The binder covers a largely helical, partly hydrophobic face of a cyclic nucleotide-binding domain-containing protein from Streptomycetaceae, along with neighboring strands and loops. It is a 72-residue minibinder with two helices joined by a loop. All structures and binding outcomes here are computed predictions, not measurements.

Target sequence: MSSSSVAMLDALPTDHRRVFLEHASKVTFPQGWRIFDEGRFADKFWIVRSGAVSLDMNIPGRGTVSMETLGPGELLGWSWLFAPYRWQLAGRALGTVDAYEFNAAEIRDLCKEHPALGHAIVLAAAETIAHRLNSARNRMIDIYGPRLQEHA

Starting binder, the first lead: VNEERFAEAYEEALAFLEQLAQNLLRVRRRASRGSDEISEDEYAELRRSSDRDARRLERFKRRFYRLYSSQQ

Folding the sequences together gives this model.
Amino acid sequence: MSSSSVAMLDALPTDHRRVFLEHASKVTFPQGWRIFDEGRFADKFWIVRSGAVSLDMNIPGRGTVSMETLGPGELLGWSWLFAPYRWQLAGRALGTVDAYEFNAAEIRDLCKEHPALGHAIVLAAAETIAHRLNSARNRMIDIYGPRLQEHA
Amino acid sequence: VNEERFAEAYEEALAFLEQLAQNLLRVRRRASRGSDEISEDEYAELRRSSDRDARRLERFKRRFYRLYSSQQ
Repeated sequence: MSSSSVAMLDALPTDHRRVFLEHASKVTFPQGWRIFDEGRFADKFWIVRSGAVSLDMNIPGRGTVSMETLGPGELLGWSWLFAPYRWQLAGRALGTVDAYEFNAAEIRDLCKEHPALGHAIVLAAAETIAHRLNSARNRMIDIYGPRLQEHA
Repeated sequence: VNEERFAEAYEEALAFLEQLAQNLLRVRRRASRGSDEISEDEYAELRRSSDRDARRLERFKRRFYRLYSSQQ
């Protein structure tokens, strides 16, 4: 099964993609690993190369809820773009996850020095956030809507 | 070179991204409070907001492609 979402690296022009990847390290997370936790400082972000990551939110009275599952090519983490740079969800490896890892401050500097690359990165992030915003709105409606949200 | 135009477009796209991110945080914070009921009017607005954000994103993407193509 292939995700139809924007694969961040494929959205970048080839020359910009090469420069961007020069700032990446390769990392592996074992199944069940908590890649980041809500409230922690967002000094890194990732692009998934293989595997799947759950974005989890703890909802009082309902426990931990998976808000979205991310697959290959998808951006993992956007809280690094805006003060106060703190994660708003937790990220959990569903199986073994291979990823590109980036230093957030380093990439912010790169975007300022290369505005065309920065523009492409910001648009890829915006597409991700817009999709997740739509998913969050739908989830909120399902959980808290004026109609019965649970079926027997 | 058209770096100035890209820098302006980058800043505008970043402002849009920040607006989306703030909206996402608001929705998630409301969802995390539990027990809150949303009205039919709130329901309709949530759906309309999703459509509006998608259209704005497409406009920003078209602007990027126009600028990038003109630089090639």

Mutations are always in the binder, and residues with three-letter names are the target's unless stated otherwise. Each candidate is built on and compared with the current lead, which carries on unless a replacement is noted.

## Candidate 1

Phenylalanine 64 to tyrosine alters a second-helix ring resting on His119, Ala120 and Leu123. In the computational screen, it is predicted to leave binding about unchanged. Tyrosine keeps those contacts, reaches Pro13 and hydrogen-bonds to His16, perhaps only repaying the cost of taking its hydroxyl out of water.

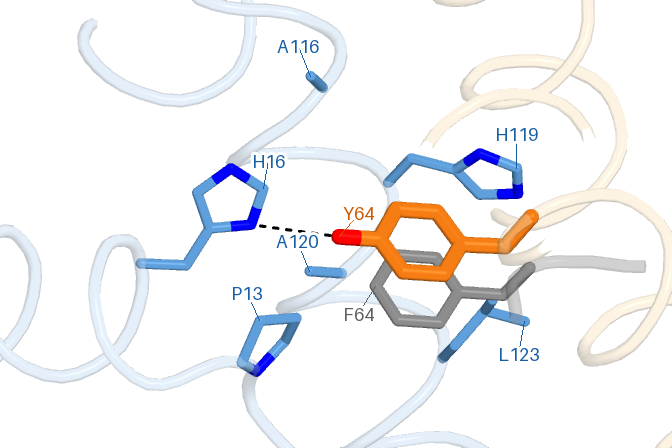
Phenylalanine 64 to tyrosine near His16, His119 and Leu123, with the old side chain gray, the new one orange and target residues blue. Here and below, any dashes link polar atoms that lie close in one sampled model; the text follows the consensus of the predictions, so the two can differ.

## Candidate 2

This candidate combines leucine 20 to methionine, serine 49 to threonine and leucine 57 to lysine. Both leucines touch Ala126, and the serine's backbone hydrogen-bonds to Arg137. If all three are introduced, binding is expected to weaken sharply. Threonine still bonds to Arg137 and lysine pairs with Glu127, but neither leucine's replacement touches Ala126. Lost hydrophobic packing may outweigh the salt bridge.

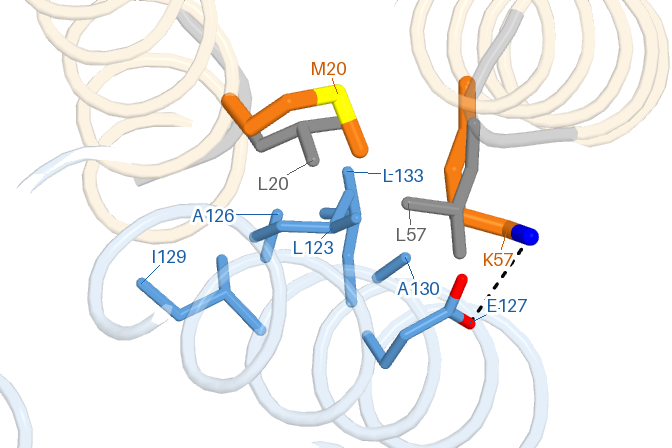
Leucine 20 to methionine and leucine 57 to lysine near Ala126, Glu127 and Ala130.

## Candidate 3

The mutations are leucine 20 to alanine, isoleucine 38 to leucine and tyrosine 68 to methionine. The originals contact Ala126 and Ala130; Ile141, Tyr144 and Gly145; and Pro13, respectively. Taken together, they may well make binding far weaker. Alanine hardly reaches the target, position 38 loses its backbone hydrogen bond to Tyr144, and methionine shifts to Leu12. A gap at position 20 is one possible cause.

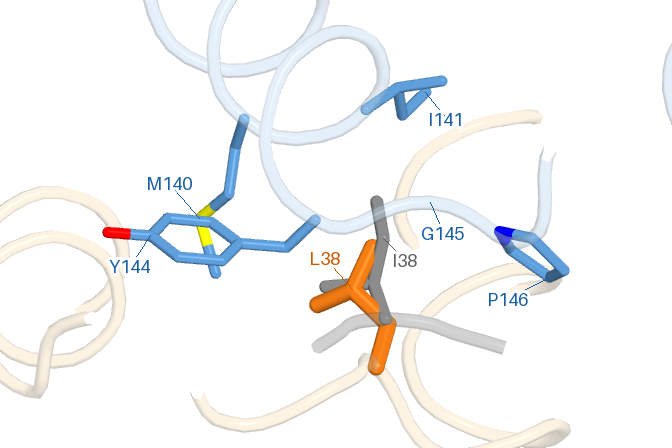
Isoleucine 38 to leucine near Met140, Ile141 and Tyr144.

## Candidate 4

Serine 35 to tyrosine and isoleucine 38 to tyrosine alter loop residues that graze and grip Tyr144, respectively, while leucine 46 to glutamine alters one lying against Arg137 and Ile141. Versus the current lead, this is probably the weaker binder. The new residues meet Tyr144, Met140 and Arg137, in that order. Losing the Tyr144 backbone bond and two contacts with Ile141 may be responsible.

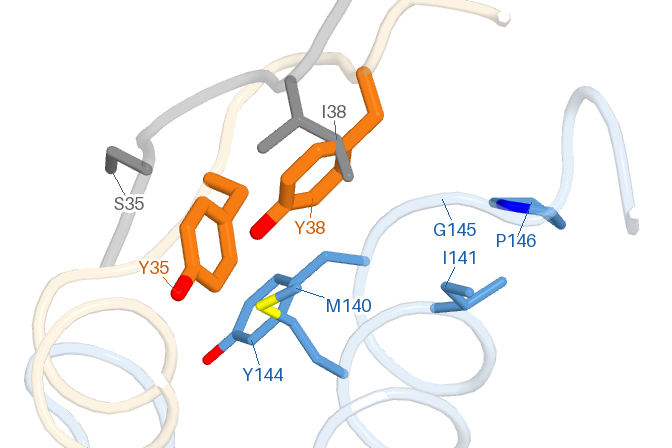
Serine 35 to tyrosine and isoleucine 38 to tyrosine near Met140 and Tyr144.

## Candidate 5

Arginine 30 to lysine changes a first-helix contact with Met140. According to the model, binding is essentially unaffected. Lysine lies against Met140 too, suggesting that either aliphatic stem serves.

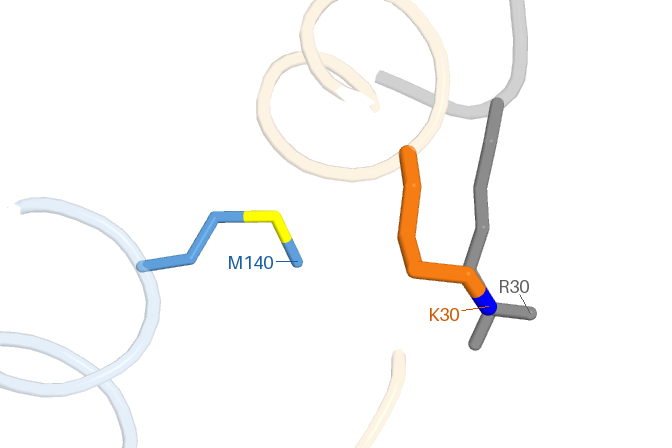
Arginine 30 to lysine beside Met140.

## Candidate 6

Alanine 9 to glycine removes a first-helix methyl group that meets His119. Once it is made, the binder is predicted to grip more tightly, and this becomes the current lead. Glycine only brushes His119. It usually destabilizes helices, but here it may let the backbone settle closer.

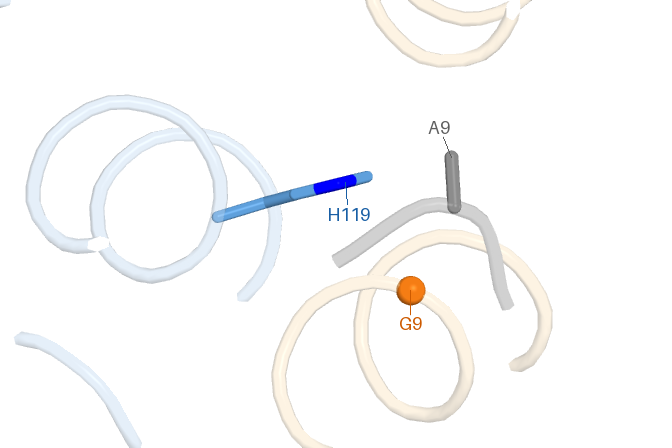
Alanine 9 to glycine beside His119.

## Candidate 7

Phenylalanine 6 to lysine, phenylalanine 16 to histidine and leucine 17 to tyrosine all fall in the first helix. Position 6 covers Pro115, Ala116 and His119, position 16 grazes Ala126, and position 17 meets Leu81, Ala125, Ala126 and Ile129. The screen predicts much weaker binding. Lysine retains only Pro115, histidine makes no lasting contact, and tyrosine adds Trp78, Phe82 and Val122. Crowding at 17 or the lost phenylalanines could explain it.

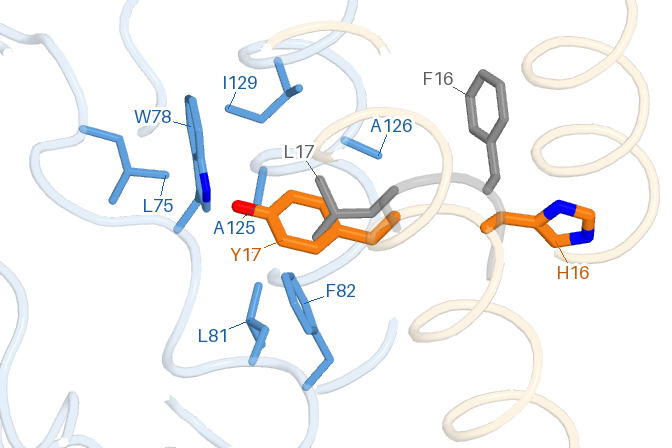
Leucine 17 to tyrosine and phenylalanine 16 to histidine near Phe82, Ala126 and Ile129.

## Candidate 8

Leucine 17 to alanine trims the side chain facing Leu81, Ala125, Ala126 and Ile129. If it is introduced, binding is expected to improve, so it joins the current lead. Alanine touches Phe82 and Ala126, while the binder's Leu14 gains Phe82 and its Leu20 gains Ile129. A small residue here probably lets its neighbors seat better.

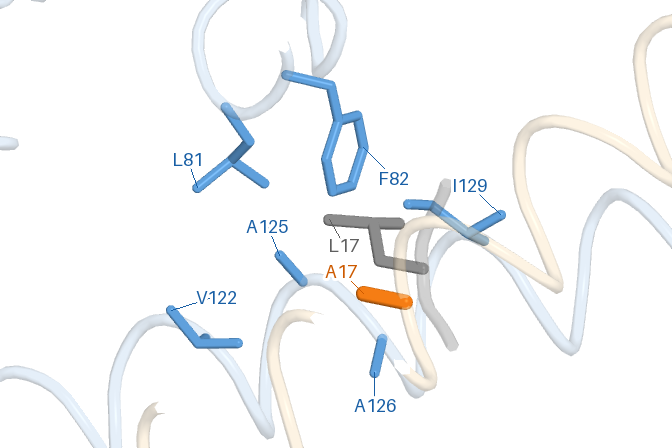
Leucine 17 to alanine near Phe82, Ala126 and Ile129.

## Candidate 9

Asparagine 23 to aspartate puts a charge on a first-helix residue touching Leu133. Taken alone, this variant may well bind as tightly as the current lead. The similarly shaped aspartate keeps the contact, its charge presumably staying in water.

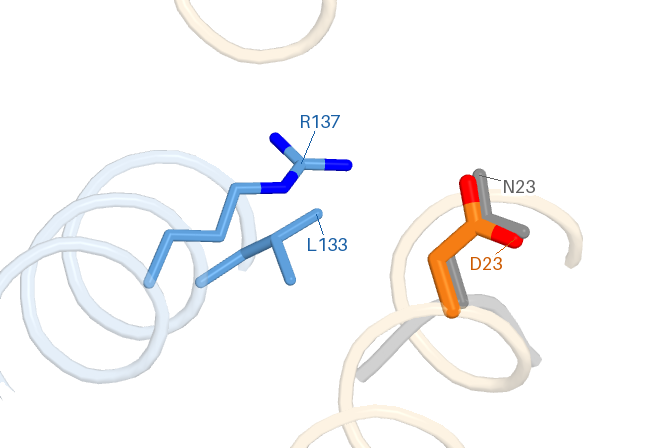
Asparagine 23 to aspartate near Leu133 and Arg137.

## Candidate 10

Isoleucine 38 to leucine now comes alone, at the loop position contacting Ile141, Tyr144 and Gly145. Versus the current lead, it is probably an equally good binder. Leucine trades Ile141 for Met140 and this time keeps the Tyr144 backbone bond. That casts suspicion on the other mutations in candidate 3, though the lead has since changed.

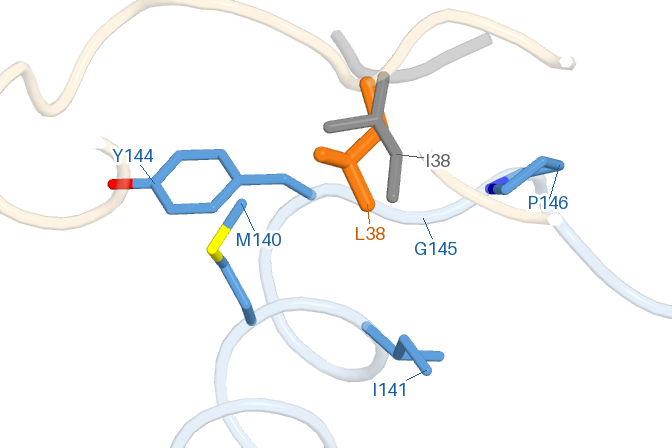
Isoleucine 38 to leucine near Met140, Tyr144 and Gly145.

## Candidate 11

Leucine 25 to valine shortens a first-helix side chain against Trp78 and Gln88. According to the model, binding stays about level. Valine reaches both, so the extra length seems unnecessary.

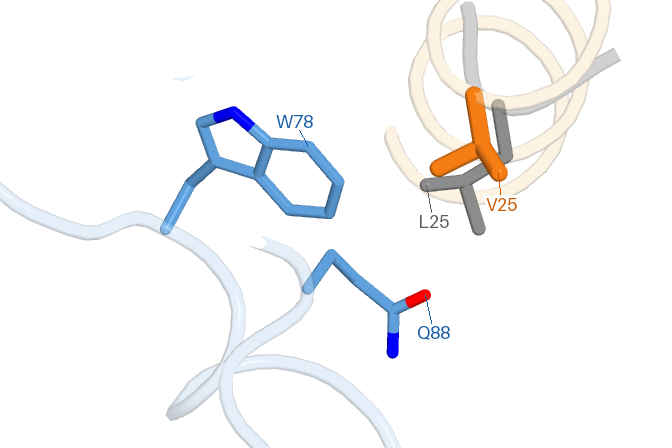
Leucine 25 to valine beside Trp78 and Gln88.

## Candidate 12

Leucine 57 to alanine cuts back a second-helix residue lying along Glu127. Once it is made, the binder is predicted to grip more loosely. Alanine leaves Glu127 and only skims Leu123. Given that lysine also featured in a setback, this position seems to want nonpolar bulk.

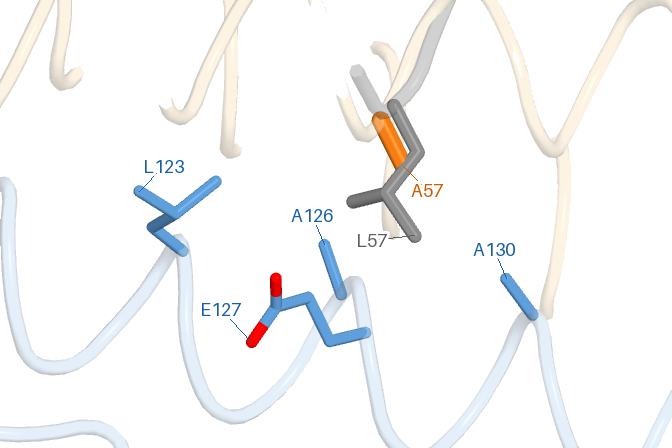
Leucine 57 to alanine near Leu123 and Glu127.

## Candidate 13

Alanine 7 to leucine enlarges a first-helix residue touching Pro115. The screen predicts little change in binding. Leucine makes only glancing contact with Pro115, so its added bulk probably faces solvent.

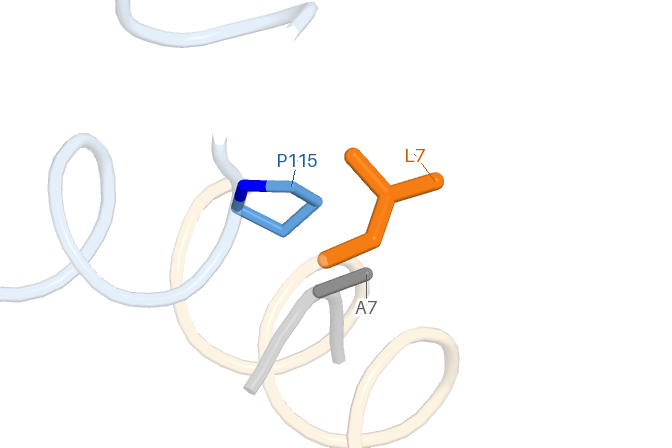
Alanine 7 to leucine beside Pro115.

## Candidate 14

This candidate joins alanine 17 to isoleucine, leucine 24 to tyrosine and aspartate 53 to tryptophan. The alanine touches Phe82 and Ala126, the leucine meets Trp78, Arg132 and Leu133, and the aspartate forms a salt bridge with Arg137. If all are introduced, binding is expected to weaken. Tyrosine hydrogen-bonds to Glu68, but tryptophan exchanges the salt bridge for contact with Leu133, and both position 17 and the binder's Leu14 lose Phe82. The missing charge pair or renewed bulk at 17 may be the cost.

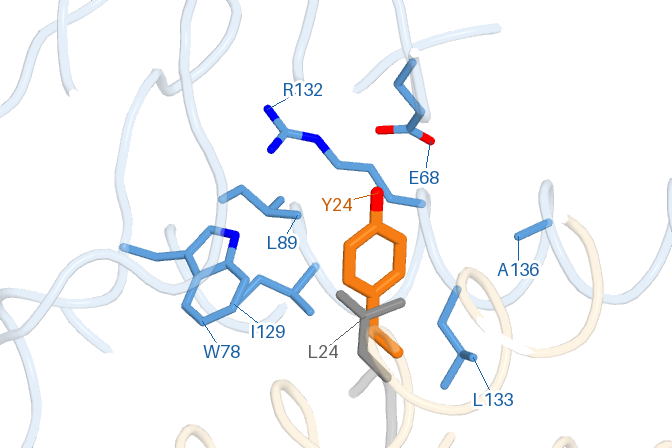
Leucine 24 to tyrosine near Glu68, Trp78 and Leu133.

## Candidate 15

Tyrosine 10 to arginine and tyrosine 43 to leucine accompany leucine 24 to tyrosine. Position 10 rests on Cys111, Gly118, His119 and Val122, position 43 on Ile141 and Pro146, and position 24 on Trp78, Arg132 and Leu133. Taken together, they may well tighten binding, and all three enter the current lead.

Arginine hydrogen-bonds to the Cys111 backbone while keeping the other contacts, and leucine retains Ile141. Tyrosine again bonds to Glu68, and the binder's Arg28 bonds to the Met67 backbone. Adding polar bonds while preserving packing plausibly helps, though no mutation can be credited individually.

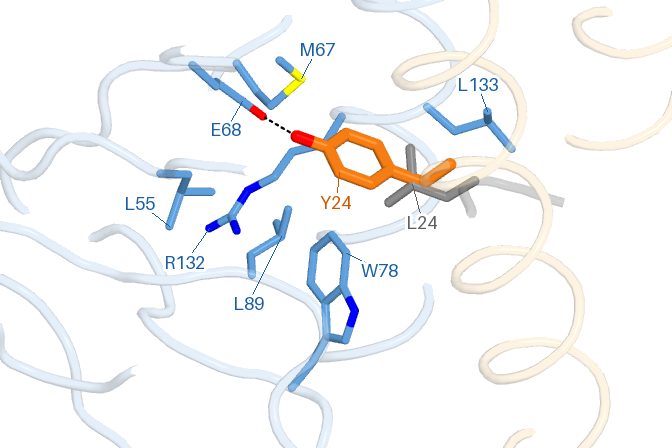
Leucine 24 to tyrosine near Met67, Glu68 and Trp78.

## Candidate 16

Glutamate 40 to leucine changes a second-helix residue with no consistent target contact. Versus the current lead, it probably binds equally well. Leucine finds Leu148, near the target's C-terminus, perhaps too peripheral to matter.

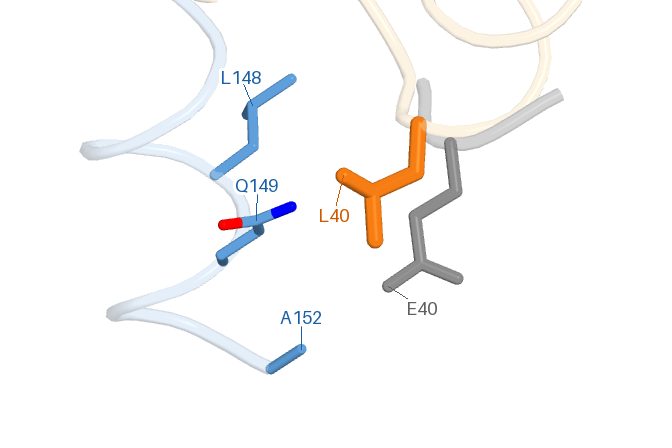
Glutamate 40 to leucine near Leu148.

## Candidate 17

Glutamate 3 to arginine, serine 32 to alanine and leucine 46 to tyrosine alter contacts with Pro115; Ile59 and Arg62; and Arg137, Met140 and Ile141, respectively. According to the model, binding is about the same. Of those contacts, only the one with Ile141 disappears. The hydrogen bond to Arg62 uses the binder's backbone, which likely explains why alanine keeps it.

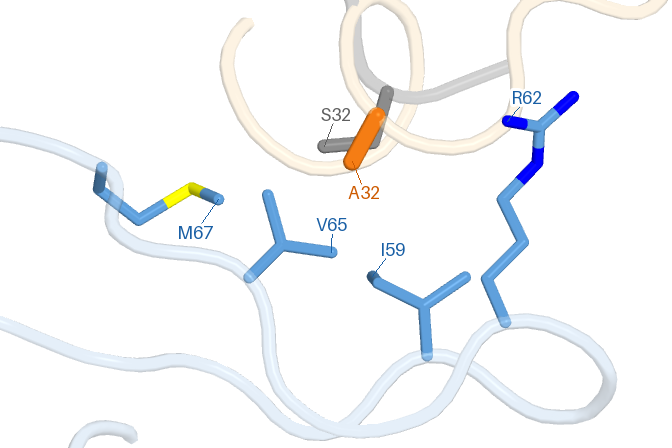
Serine 32 to alanine near Ile59 and Arg62.

## Candidate 18

Phenylalanine 60 to methionine replaces a second-helix ring that just grazes Leu123. Once it is made, the binder is predicted to grip about as tightly. Methionine is equally distant, suggesting a marginal role in the interface.

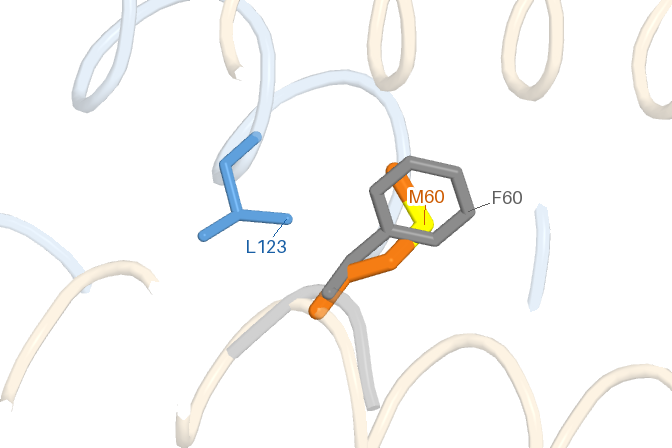
Phenylalanine 60 to methionine beside Leu123.

## Candidate 19

Valine 27 to alanine shrinks a first-helix residue amid Leu133, Ala136, Arg137 and Met140. The screen predicts essentially unchanged binding. Alanine keeps only faint contacts, and the structure does not explain this tolerance.

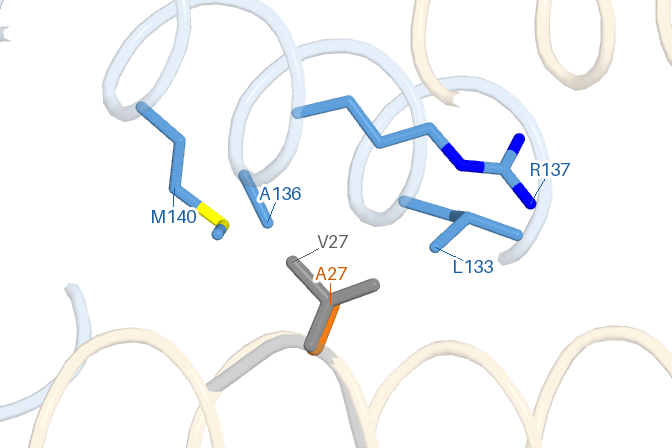
Valine 27 to alanine near Leu133, Ala136 and Met140.

## What the target favors

Candidate 15 is the best overall, with a confidently modelled interface and far better predicted binding than the start. It carries alanine 9 to glycine, tyrosine 10 to arginine, leucine 17 to alanine, leucine 24 to tyrosine and tyrosine 43 to leucine.

Final binder: VNEERFAEGREEALAFAEQLAQNYLRVRRRASRGSDEISEDELAELRRSSDRDARRLERFKRRFYRLYSSQQ

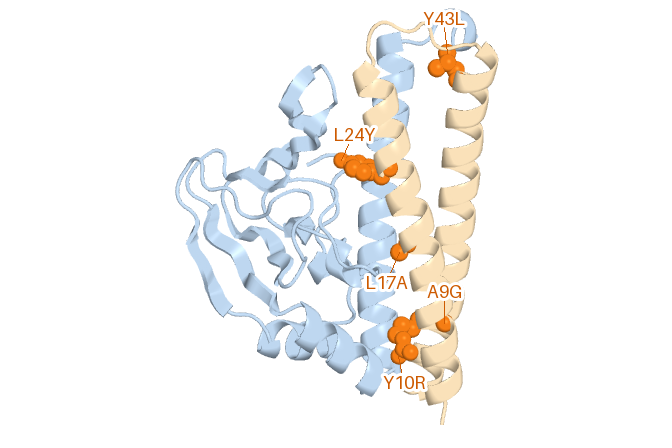
The final complex, with the target pale blue, the binder pale orange and side chains that differ from the start as orange spheres.

The predictions favor small binder residues at 9 and 17, facing His119 and Phe82, and leucine over alanine at 57, beside Glu127. With less certainty, since the evidence comes from combined mutations, they favor phenylalanine at 6, leucine at 20 and 43, arginine at 10 for the Cys111 backbone, tyrosine at 24 for Glu68 and aspartate at 53 for Arg137. Isoleucine or leucine suits position 38, against Tyr144.

Positions 7, 23, 25, 27, 30, 40, 60 and 64 each tolerate the substitution tried. The predictions argue against bulk at 17, stripping nonpolar packing from 20 or 57, and giving up the Arg137 salt bridge.